# Fitting a nanobody to a GAF domain-containing protein

The site on this GAF domain-containing protein from Microbacteriaceae poses a mixed chemical problem. Methionines, valines and phenylalanines lie among acidic residues, with an arginine close by. A binder has to cover the nonpolar surface without leaving nearby charges stripped of both water and partners. Every structure and binding effect described here is a computational prediction, and none is a measurement.

Target sequence: MGMTHTIRPSDPRLSRDRVLATDADMHELIELLLERANQRQVWLFVFDDAQRVVGPLMPMDDFPESPDGLVETDDLGLVSVPHVFVDRAGMVCEVLGAASIALVWERRGSEKFTAEDRAWARALAHEATEHGPRLRAQFVLHDTGLRQLTPDDYA

Starting nanobody: EVQLLESGGGLVQPGGSLRLSCAASGRPLSRFDFGWFRQAPGKGREFVATIRASGGRTYYGDSVKGRFTISRDNSKNTAYLQMNSLRAEDTAVYYCAAQPGGFFNPEDEETYLYWGQGTQVTVSS

This is the structural model for those sequences.
Amino acid sequence: MGMTHTIRPSDPRLSRDRVLATDADMHELIELLLERANQRQVWLFVFDDAQRVVGPLMPMDDFPESPDGLVETDDLGLVSVPHVFVDRAGMVCEVLGAASIALVWERRGSEKFTAEDRAWARALAHEATEHGPRLRAQFVLHDTGLRQLTPDDYA
Amino acid sequence: EVQLLESGGGLVQPGGSLRLSCAASGRPLSRFDFGWFRQAPGKGREFVATIRASGGRTYYGDSVKGRFTISRDNSKNTAYLQMNSLRAEDTAVYYCAAQPGGFFNPEDEETYLYWGQGTQVTVSS
């Protein structure tokens, strides 16, 4: 996958020093790194206070089809999966000195948002607002590229 | 800050058993998945086993399935790797590692944010 090699040093678009000030900047970098969907997973991108990506690319592939279920945890009790997700994203931010996050929902299929895409994006946006790190953007990585989910898409 | 300290390594004969421990300090283990990785001389680091933060789900590398058992005791802030039916090819430095609990791929070492210094296991006659 794109995160696994030391990126060719000659491509400045992939530099870890690149400031990703806009959604378009994030879109470009993420699409170059991930390209297109090849499985169902979600990527956690974290950014420092200068808006540069920090740490490794962090895929998560062990989550349910629907955000609606509850999960028993030893530390948080019985809570929703999105609640745990946001708690752990905050933990990653603490470890890496990050200020904000973006999420990339990878799944096979077309660029058309599905009900599942919208449900997950809505749930994560809600939980991030309630108790998580600042969520800059969410995207779907599909069979032919990357498309941003905005609040209008999942309202 | 989390620090991980492995113990229990040593020299053992083929067919023998050994139990590794990984003691965590700084934060409660309940928020983390724990994994074990190993590195033999001249080889890359290999996934051995992971246990999830909650629910007790476990994952094993193909080369150790049926012989190794990972477990955890959150009240002691410790994870364990019981290694049975040891073989010469199990000789390696074994590393304990922790990743945020829940959803990360257990075999992807890049998502493990904390690592121990390693403990040597040598299987030799």

Residues are numbered sequentially along each chain, not by an antibody scheme. Each round changes the binder and compares the result with the template, meaning the best design so far.

At the start, the binder's CDR3 loop covers the nonpolar surface with Phe103, Phe104 and Leu113. From CDR1, Arg27 and Arg31 pair with target carboxylates, as does Arg52 from CDR2.

## Round 1: Ser54Val and Glu110Met

Relative to the template, Ser54Val with Glu110Met leaves the predicted association about the same.

In CDR2, Ser54 hydrogen-bonds to the backbone of target Asp74. Valine cannot make that side-chain bond and leans on target Val71 instead. In CDR3, Met110 rests against target Pro56, which the glutamate only grazes. The added nonpolar contact may roughly offset the lost bond. The starting design remains the template.

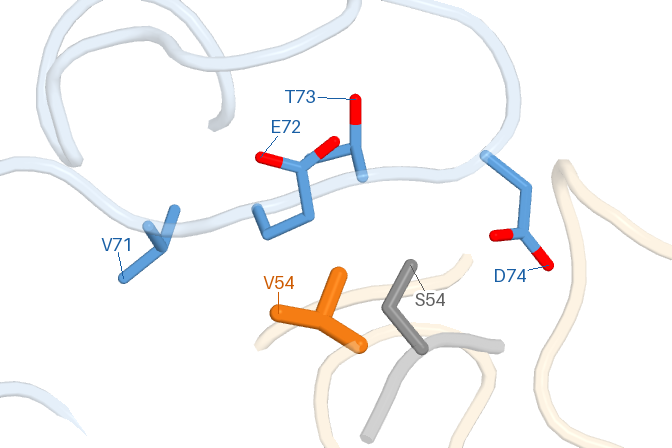
Ser54Val beside target Val71, Thr73 and Asp74, with the old side chain gray, the new one orange and the target's residues blue. The close-ups each come from a single predicted structure, whose polar contacts are dashed; the description keeps to bonds found in a majority of the models.

## Round 2: Ser54Ala, Phe104Asn and Asn105Ser

After Ser54Ala, Phe104Asn and Asn105Ser, the binder shows a large loss in predicted affinity.

Phe104 covers target Met58 and Met60, whereas the smaller, polar asparagine reaches only Met60. Ser105 loses the hydrogen bond that Asn105 makes to target Asp61, and Ala54 gives up the bond to target Asp74. Binder Phe103 also loses its backbone bonds to target Asp61 and Asp62, and binder Tyr59 its bond to Asp62. A new contact between binder Leu113 and target Pro56 seems too little to compensate. The changes are dropped.

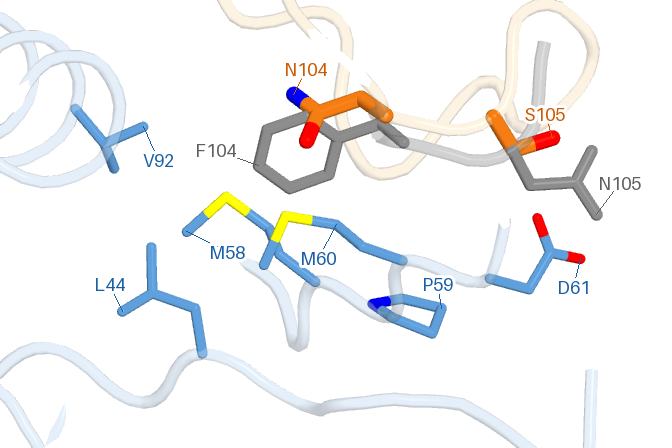
Phe104Asn and Asn105Ser near target Met58, Met60 and Asp61.

## Round 3: Arg27Glu and Phe32Gln

Bearing Arg27Glu and Phe32Gln, the binder is predicted to bind with roughly unchanged strength.

Reversing the charge at position 27 removes the salt bridge to target Glu94, and Gln32 only brushes target Met91, where the phenylalanine sits snugly. Binder Asn105 also eases away from target Asp61. The two CDR1 contacts therefore appear dispensable, perhaps because water competes well for the salt bridge. The template stays.

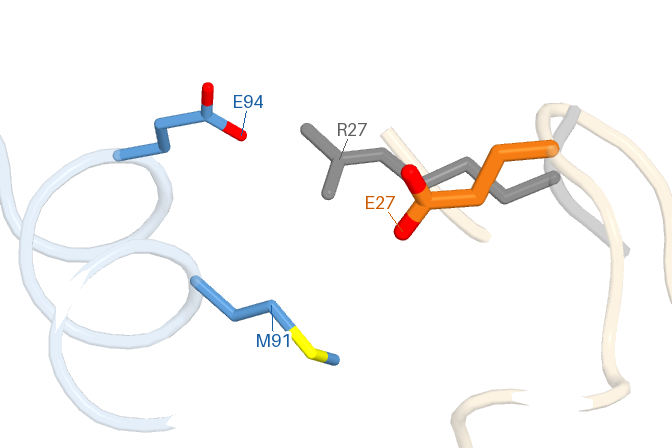
Arg27Glu near target Glu94 and Met91.

## Round 4: Phe32Tyr and Phe103Tyr

Relative to the template, Phe32Tyr with Phe103Tyr strengthens the predicted association.

Each change adds a hydroxyl to an existing ring. Tyr32 still lies on target Met91. Tyr103 keeps the phenylalanine's broad contact with target Met60, Asp62, Phe63, Val81, Val84 and Phe85, along with the backbone bond to Asp61. Binder Phe104 now reaches target Val92, and binder Glu110 settles against target Pro56.

Several polar links disappear, however: those from binder Arg52, Tyr59 and the 103 backbone to target Asp62, and that from binder Asn105 to target Asp61. Closer CDR3 packing may outweigh them, but the contacts do not clearly explain the gain or assign it to either tyrosine. Both enter the template.

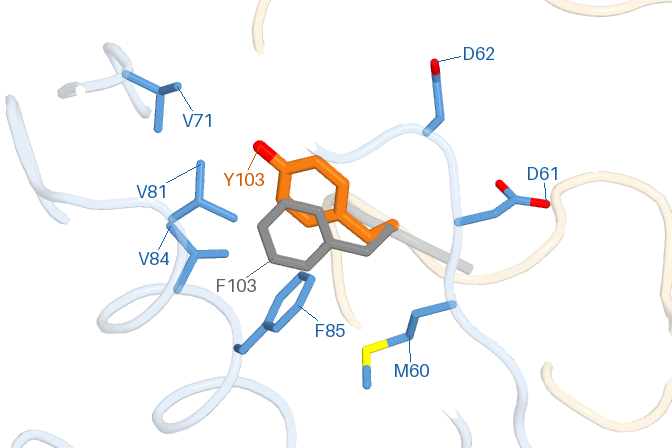
Phe103Tyr among target Met60, Asp61, Asp62, Val81, Val84 and Phe85.

## Round 5: Ala53Ser and Pro100Arg

After Ala53Ser and Pro100Arg, predicted affinity falls far below the template's.

The variant has no reliable modelled placement, so only the old contacts offer clues. Binder Pro100 lies against target Arg88 and Met91, while Ala53 skims target Asp74. An arginine at 100 would bring positive charge beside target Arg88 and remove proline's restraint on CDR3. That is a plausible cause, though the serine may also contribute. Neither is kept.

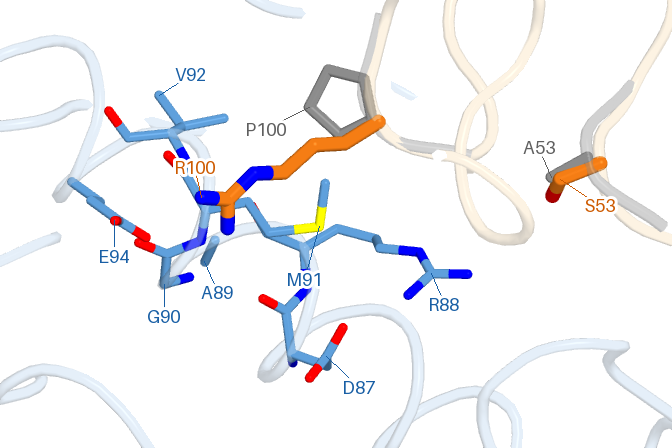
Pro100Arg and Ala53Ser, laid onto the earlier design's pose, with target Asp87, Arg88, Met91 and Val92.

## Round 6: Pro28Ser, Ser30Ile and Ala53Ser

Bearing Pro28Ser, Ser30Ile and Ala53Ser, the binder is expected to bind much less strongly.

Position 28 has no lasting target contact as either residue. Ile30 meets target Asp74 as the serine does, and Ser53 only grazes target Asp74 and Arg88. Binder Tyr103 loses target Val84, and the binder's framework Asn74 loses its hydrogen bond to target Asp74. Meanwhile, binder Arg31 and Pro100 gain contact with target Arg88 and Val92, respectively.

These modest shifts do not account for so large a loss. Ala53Ser, shared with round 5, is a suspect, as is a looser CDR1 without its proline. The template stands.

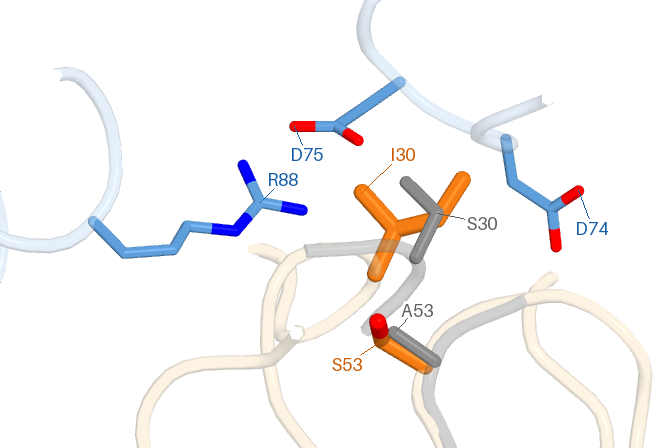
Ser30Ile and Ala53Ser beside target Asp74, Asp75 and Arg88.

## Round 7: Ala53Arg, Tyr103Val and Asp108Thr

Relative to the template, Ala53Arg, Tyr103Val and Asp108Thr greatly weaken the predicted association.

Arg53 forms salt bridges with target Asp74 and Asp75, but it also approaches the like charge of target Arg88. Binder Ser30, Ser54 and Asn74 all lose their hold on target Asp74. Val103 touches target Met60, Phe85 and Arg88, giving up Asp62, Phe63, Val81, Val84 and the backbone bond to Asp61. Position 108 stays clear of the target.

Valine is probably too short to fill the ring's place, and the new salt bridges do not rescue the design. All three changes are discarded.

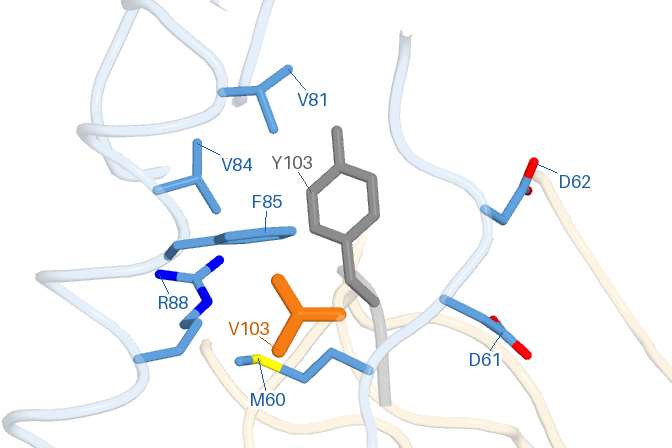
Tyr103Val among target Met60, Asp62, Val81, Val84, Phe85 and Arg88.

## Round 8: Phe104Asn and Asp108Glu

After Phe104Asn and Asp108Glu, the binder shows a steep loss in computed affinity.

The variant's position on the target is uncertain. In the template, Phe104 spans target Met58, Met60 and Val92, while Asp108 has no stable contact. A small amide is a poor match for those three nonpolar side chains. With Phe104Asn also present in round 2, losing the ring is the likelier cause. The template is retained.

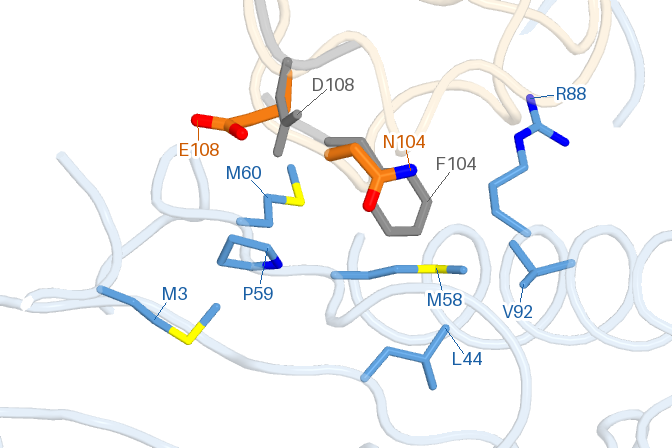
Phe104Asn and Asp108Glu with target Leu44, Met58, Pro59, Met60 and Val92.

## Round 9: Ser30Ile, Ser54Ile and Glu110Asn

Bearing Ser30Ile, Ser54Ile and Glu110Asn, the binder is predicted to bind more strongly.

Ile30 extends the serine's contact from target Asp74 to Asp75. Ile54 gives up the hydrogen bond to the target's Asp74 backbone, but keeps contact with Thr73 and reaches Val84. Asn110 stays on target Pro56 while removing a negative charge that faces an acidic protein. Binder Arg52 now pairs with target Asp61 and Asp62, and binder Tyr59 regains its bond to Asp62, although Tyr103 slips off target Met60.

Wider packing and restored polar links could both contribute. Ser30Ile also appears in round 6, so its worth cannot be judged apart from its companions. All three changes join the template.

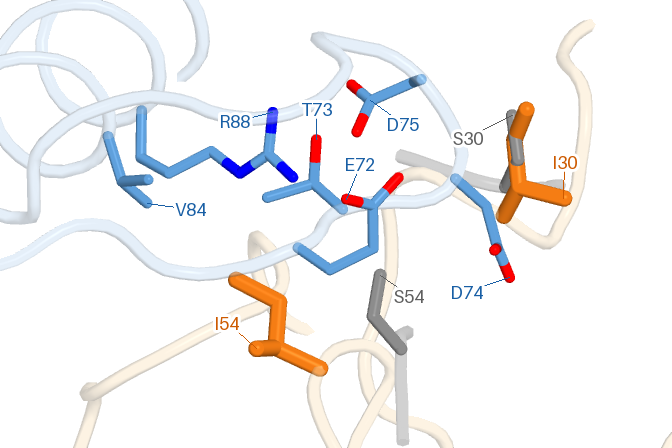
Ser54Ile and Ser30Ile near target Thr73, Asp74, Asp75 and Val84.

## Round 10: Ile30Tyr, Arg31Leu and Tyr103Arg

Relative to the template, Ile30Tyr, Arg31Leu and Tyr103Arg sharply weaken the predicted association.

No trustworthy model of the complex emerges. Leucine cannot reproduce Arg31's salt bridges to target Asp75 and Asp87, and Tyr30 would add bulk where isoleucine meets target Asp74 and Asp75. Arg103 would put a charge among target Phe63, Val81, Val84 and Phe85. Any of these could be costly, and none is carried forward.

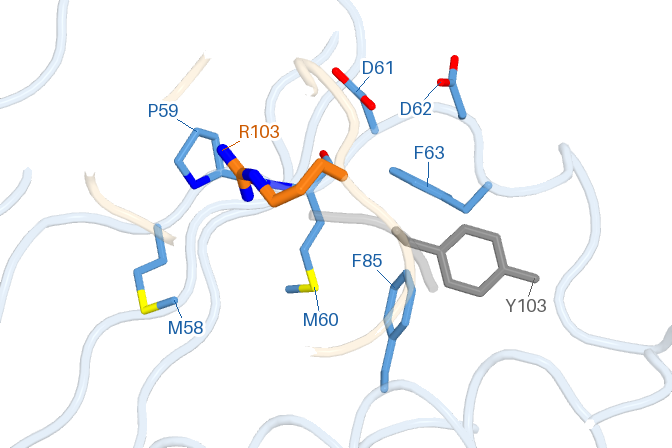
Tyr103Arg, laid onto the earlier design's pose, near target Asp61, Asp62, Phe63 and Phe85.

## Round 11: Arg52His, Tyr103His and Leu113Met

After Arg52His, Tyr103His and Leu113Met, the binder shows a large drop in expected affinity.

Again, its placement is unresolved. Histidine is shorter than arginine and mostly neutral, so it is unlikely to preserve position 52's salt bridges to target Asp61 and Asp62. At 103, it offers a smaller, more polar ring to a largely nonpolar pocket. Met113 replaces a leucine seated on target Met58, Val92 and Val95. The effects cannot be separated, and the template stays.

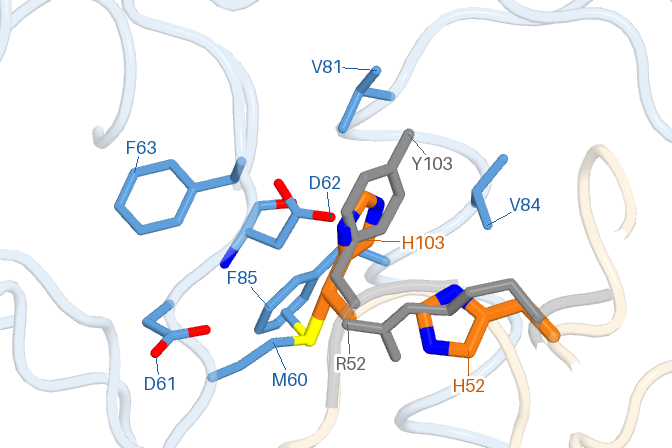
Tyr103His and Arg52His with target Asp61, Asp62, Phe63, Val84 and Phe85.

## Round 12: Arg52Gln, Ala53Pro and Asp108Asn

Bearing Arg52Gln, Ala53Pro and Asp108Asn, the binder is modelled to bind less strongly.

Neutral Gln52 loses both salt bridges to target Asp61 and Asp62. Pro53 comes against target Asp74 with a backbone hydrogen bond, and binder Gly55 adds another to target Glu72. Asn108 only brushes target Pro59, on which the aspartate now rests. Elsewhere in CDR3, Thr111 and Leu113 lose target Pro59 and Met58, while Pro100 and Tyr103 gain target Val92 and Met60. The new contacts apparently do not repay the lost charge pairing and packing, so the changes are dropped.

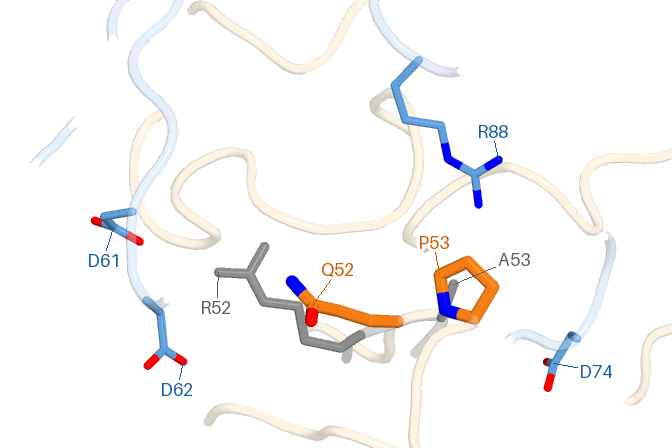
Ala53Pro and Arg52Gln near target Asp61, Asp62 and Asp74.

## Round 13: Leu113Ile and Tyr114Ile

Relative to the template, Leu113Ile with Tyr114Ile weakens the predicted association.

Ile113 keeps the leucine's contacts with target Met58, Val92 and Val95. Ile114, however, fails to reach target Val95 as the tyrosine does, and binder Asn74 loses its bond to target Asp74. The missing ring is the more visible explanation, though two side chains that branch next to the backbone could also reshape the base of CDR3. Neither change is adopted.

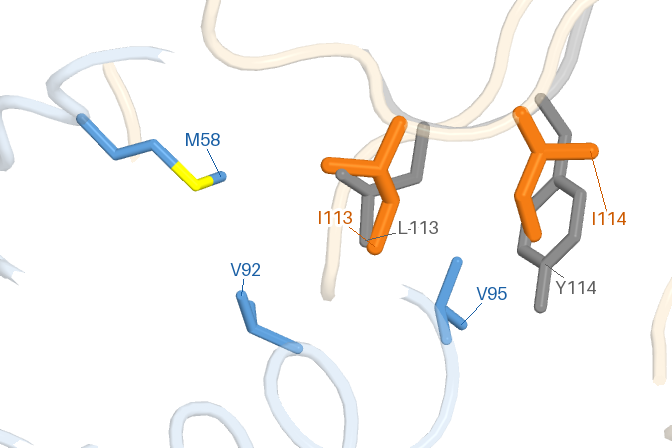
Leu113Ile and Tyr114Ile beside target Met58, Val92 and Val95.

## Round 14: Gly101Trp, Asn110Ile and Tyr114Phe

After Gly101Trp, Asn110Ile and Tyr114Phe, the binder shows a severe loss in predicted affinity.

The variant cannot be placed with confidence. In the template, the Gly101 backbone hydrogen-bonds to target Arg88, a close approach that may leave no room for tryptophan. The other changes look milder, since Ile110 could still meet target Pro56 and Phe114 keeps a ring for target Val95. Crowding at 101 is the leading guess, and the template is unchanged.

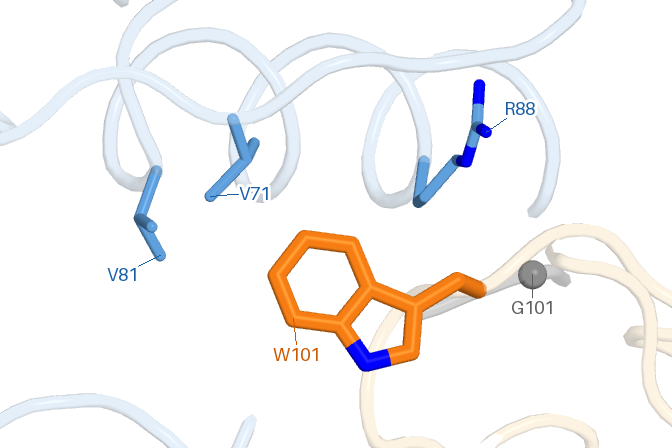
Gly101Trp near target Val71, Val81 and Arg88.

## Round 15: Ile54Leu and Tyr59Lys

Bearing Ile54Leu and Tyr59Lys, the binder is predicted to bind less strongly.

Leu54 keeps target Thr73 but loses Val84, which suggests that shape matters as well as nonpolar character. Lysine might seem suited to target Asp62, yet Lys59 finds no lasting partner and the tyrosine's hydrogen bond is gone. Binder Arg52 also loses its salt bridge to that aspartate, possibly disturbed by the extra positive charge. Both changes are set aside.

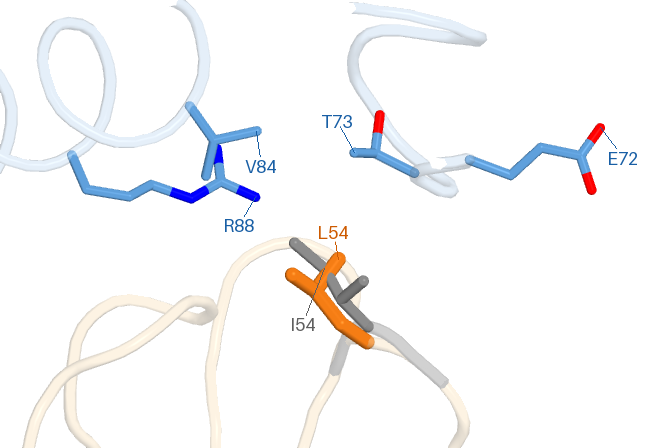
Ile54Leu with target Glu72, Thr73, Val84 and Arg88.

## The resulting design

The best design comes from round 9 and carries Ser30Ile, Phe32Tyr, Ser54Ile, Phe103Tyr and Glu110Asn. It is predicted to bind far better than the starting nanobody, and its interface is modelled with confidence.

Final sequence: EVQLLESGGGLVQPGGSLRLSCAASGRPLIRYDFGWFRQAPGKGREFVATIRAIGGRTYYGDSVKGRFTISRDNSKNTAYLQMNSLRAEDTAVYYCAAQPGGYFNPEDENTYLYWGQGTQVTVSS

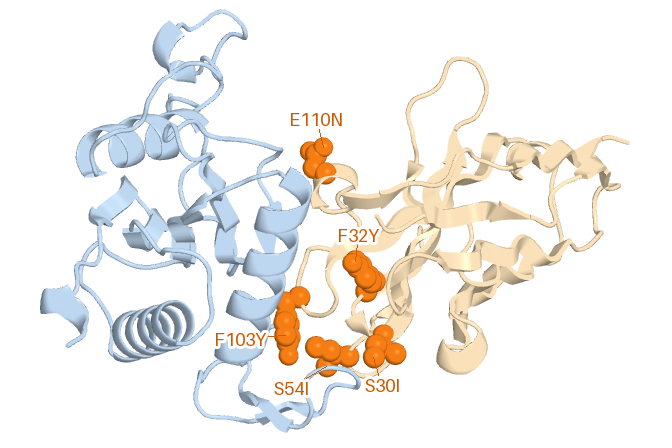
The whole final complex, with the target pale blue, the binder pale orange and the side chains that differ from the start as orange spheres.

## What this target wants

The predictions favor a nonpolar CDR3 core with a six-membered aromatic ring at both 103 and 104. Binder Tyr103 sits among target Phe63, Val81, Val84 and Phe85, while Phe104 covers target Leu44, Met58, Met60 and Val92. Binder Leu113 and Tyr114 extend this cover to target Val95, and Pro100 and Gly101 fit closely against target Arg88.

Around that core, the favored design pairs binder Arg52 with target Asp61 and Asp62, Tyr59 with target Asp62, and Arg31 with target Asp75 and Asp87. It has isoleucines at 30 and 54 and a neutral asparagine at 110. The salt bridge from binder Arg27 appears optional.

The predictions disfavor small, charged or strongly polar replacements at 103, asparagine at 104, arginine at 100 and bulk at 101. Every variant that replaces binder Arg52 or Ala53 also fares worse. Because the changes always come in groups, these preferences are inferences, best supported at 103 and 104, where the pattern recurs and matches the contacts.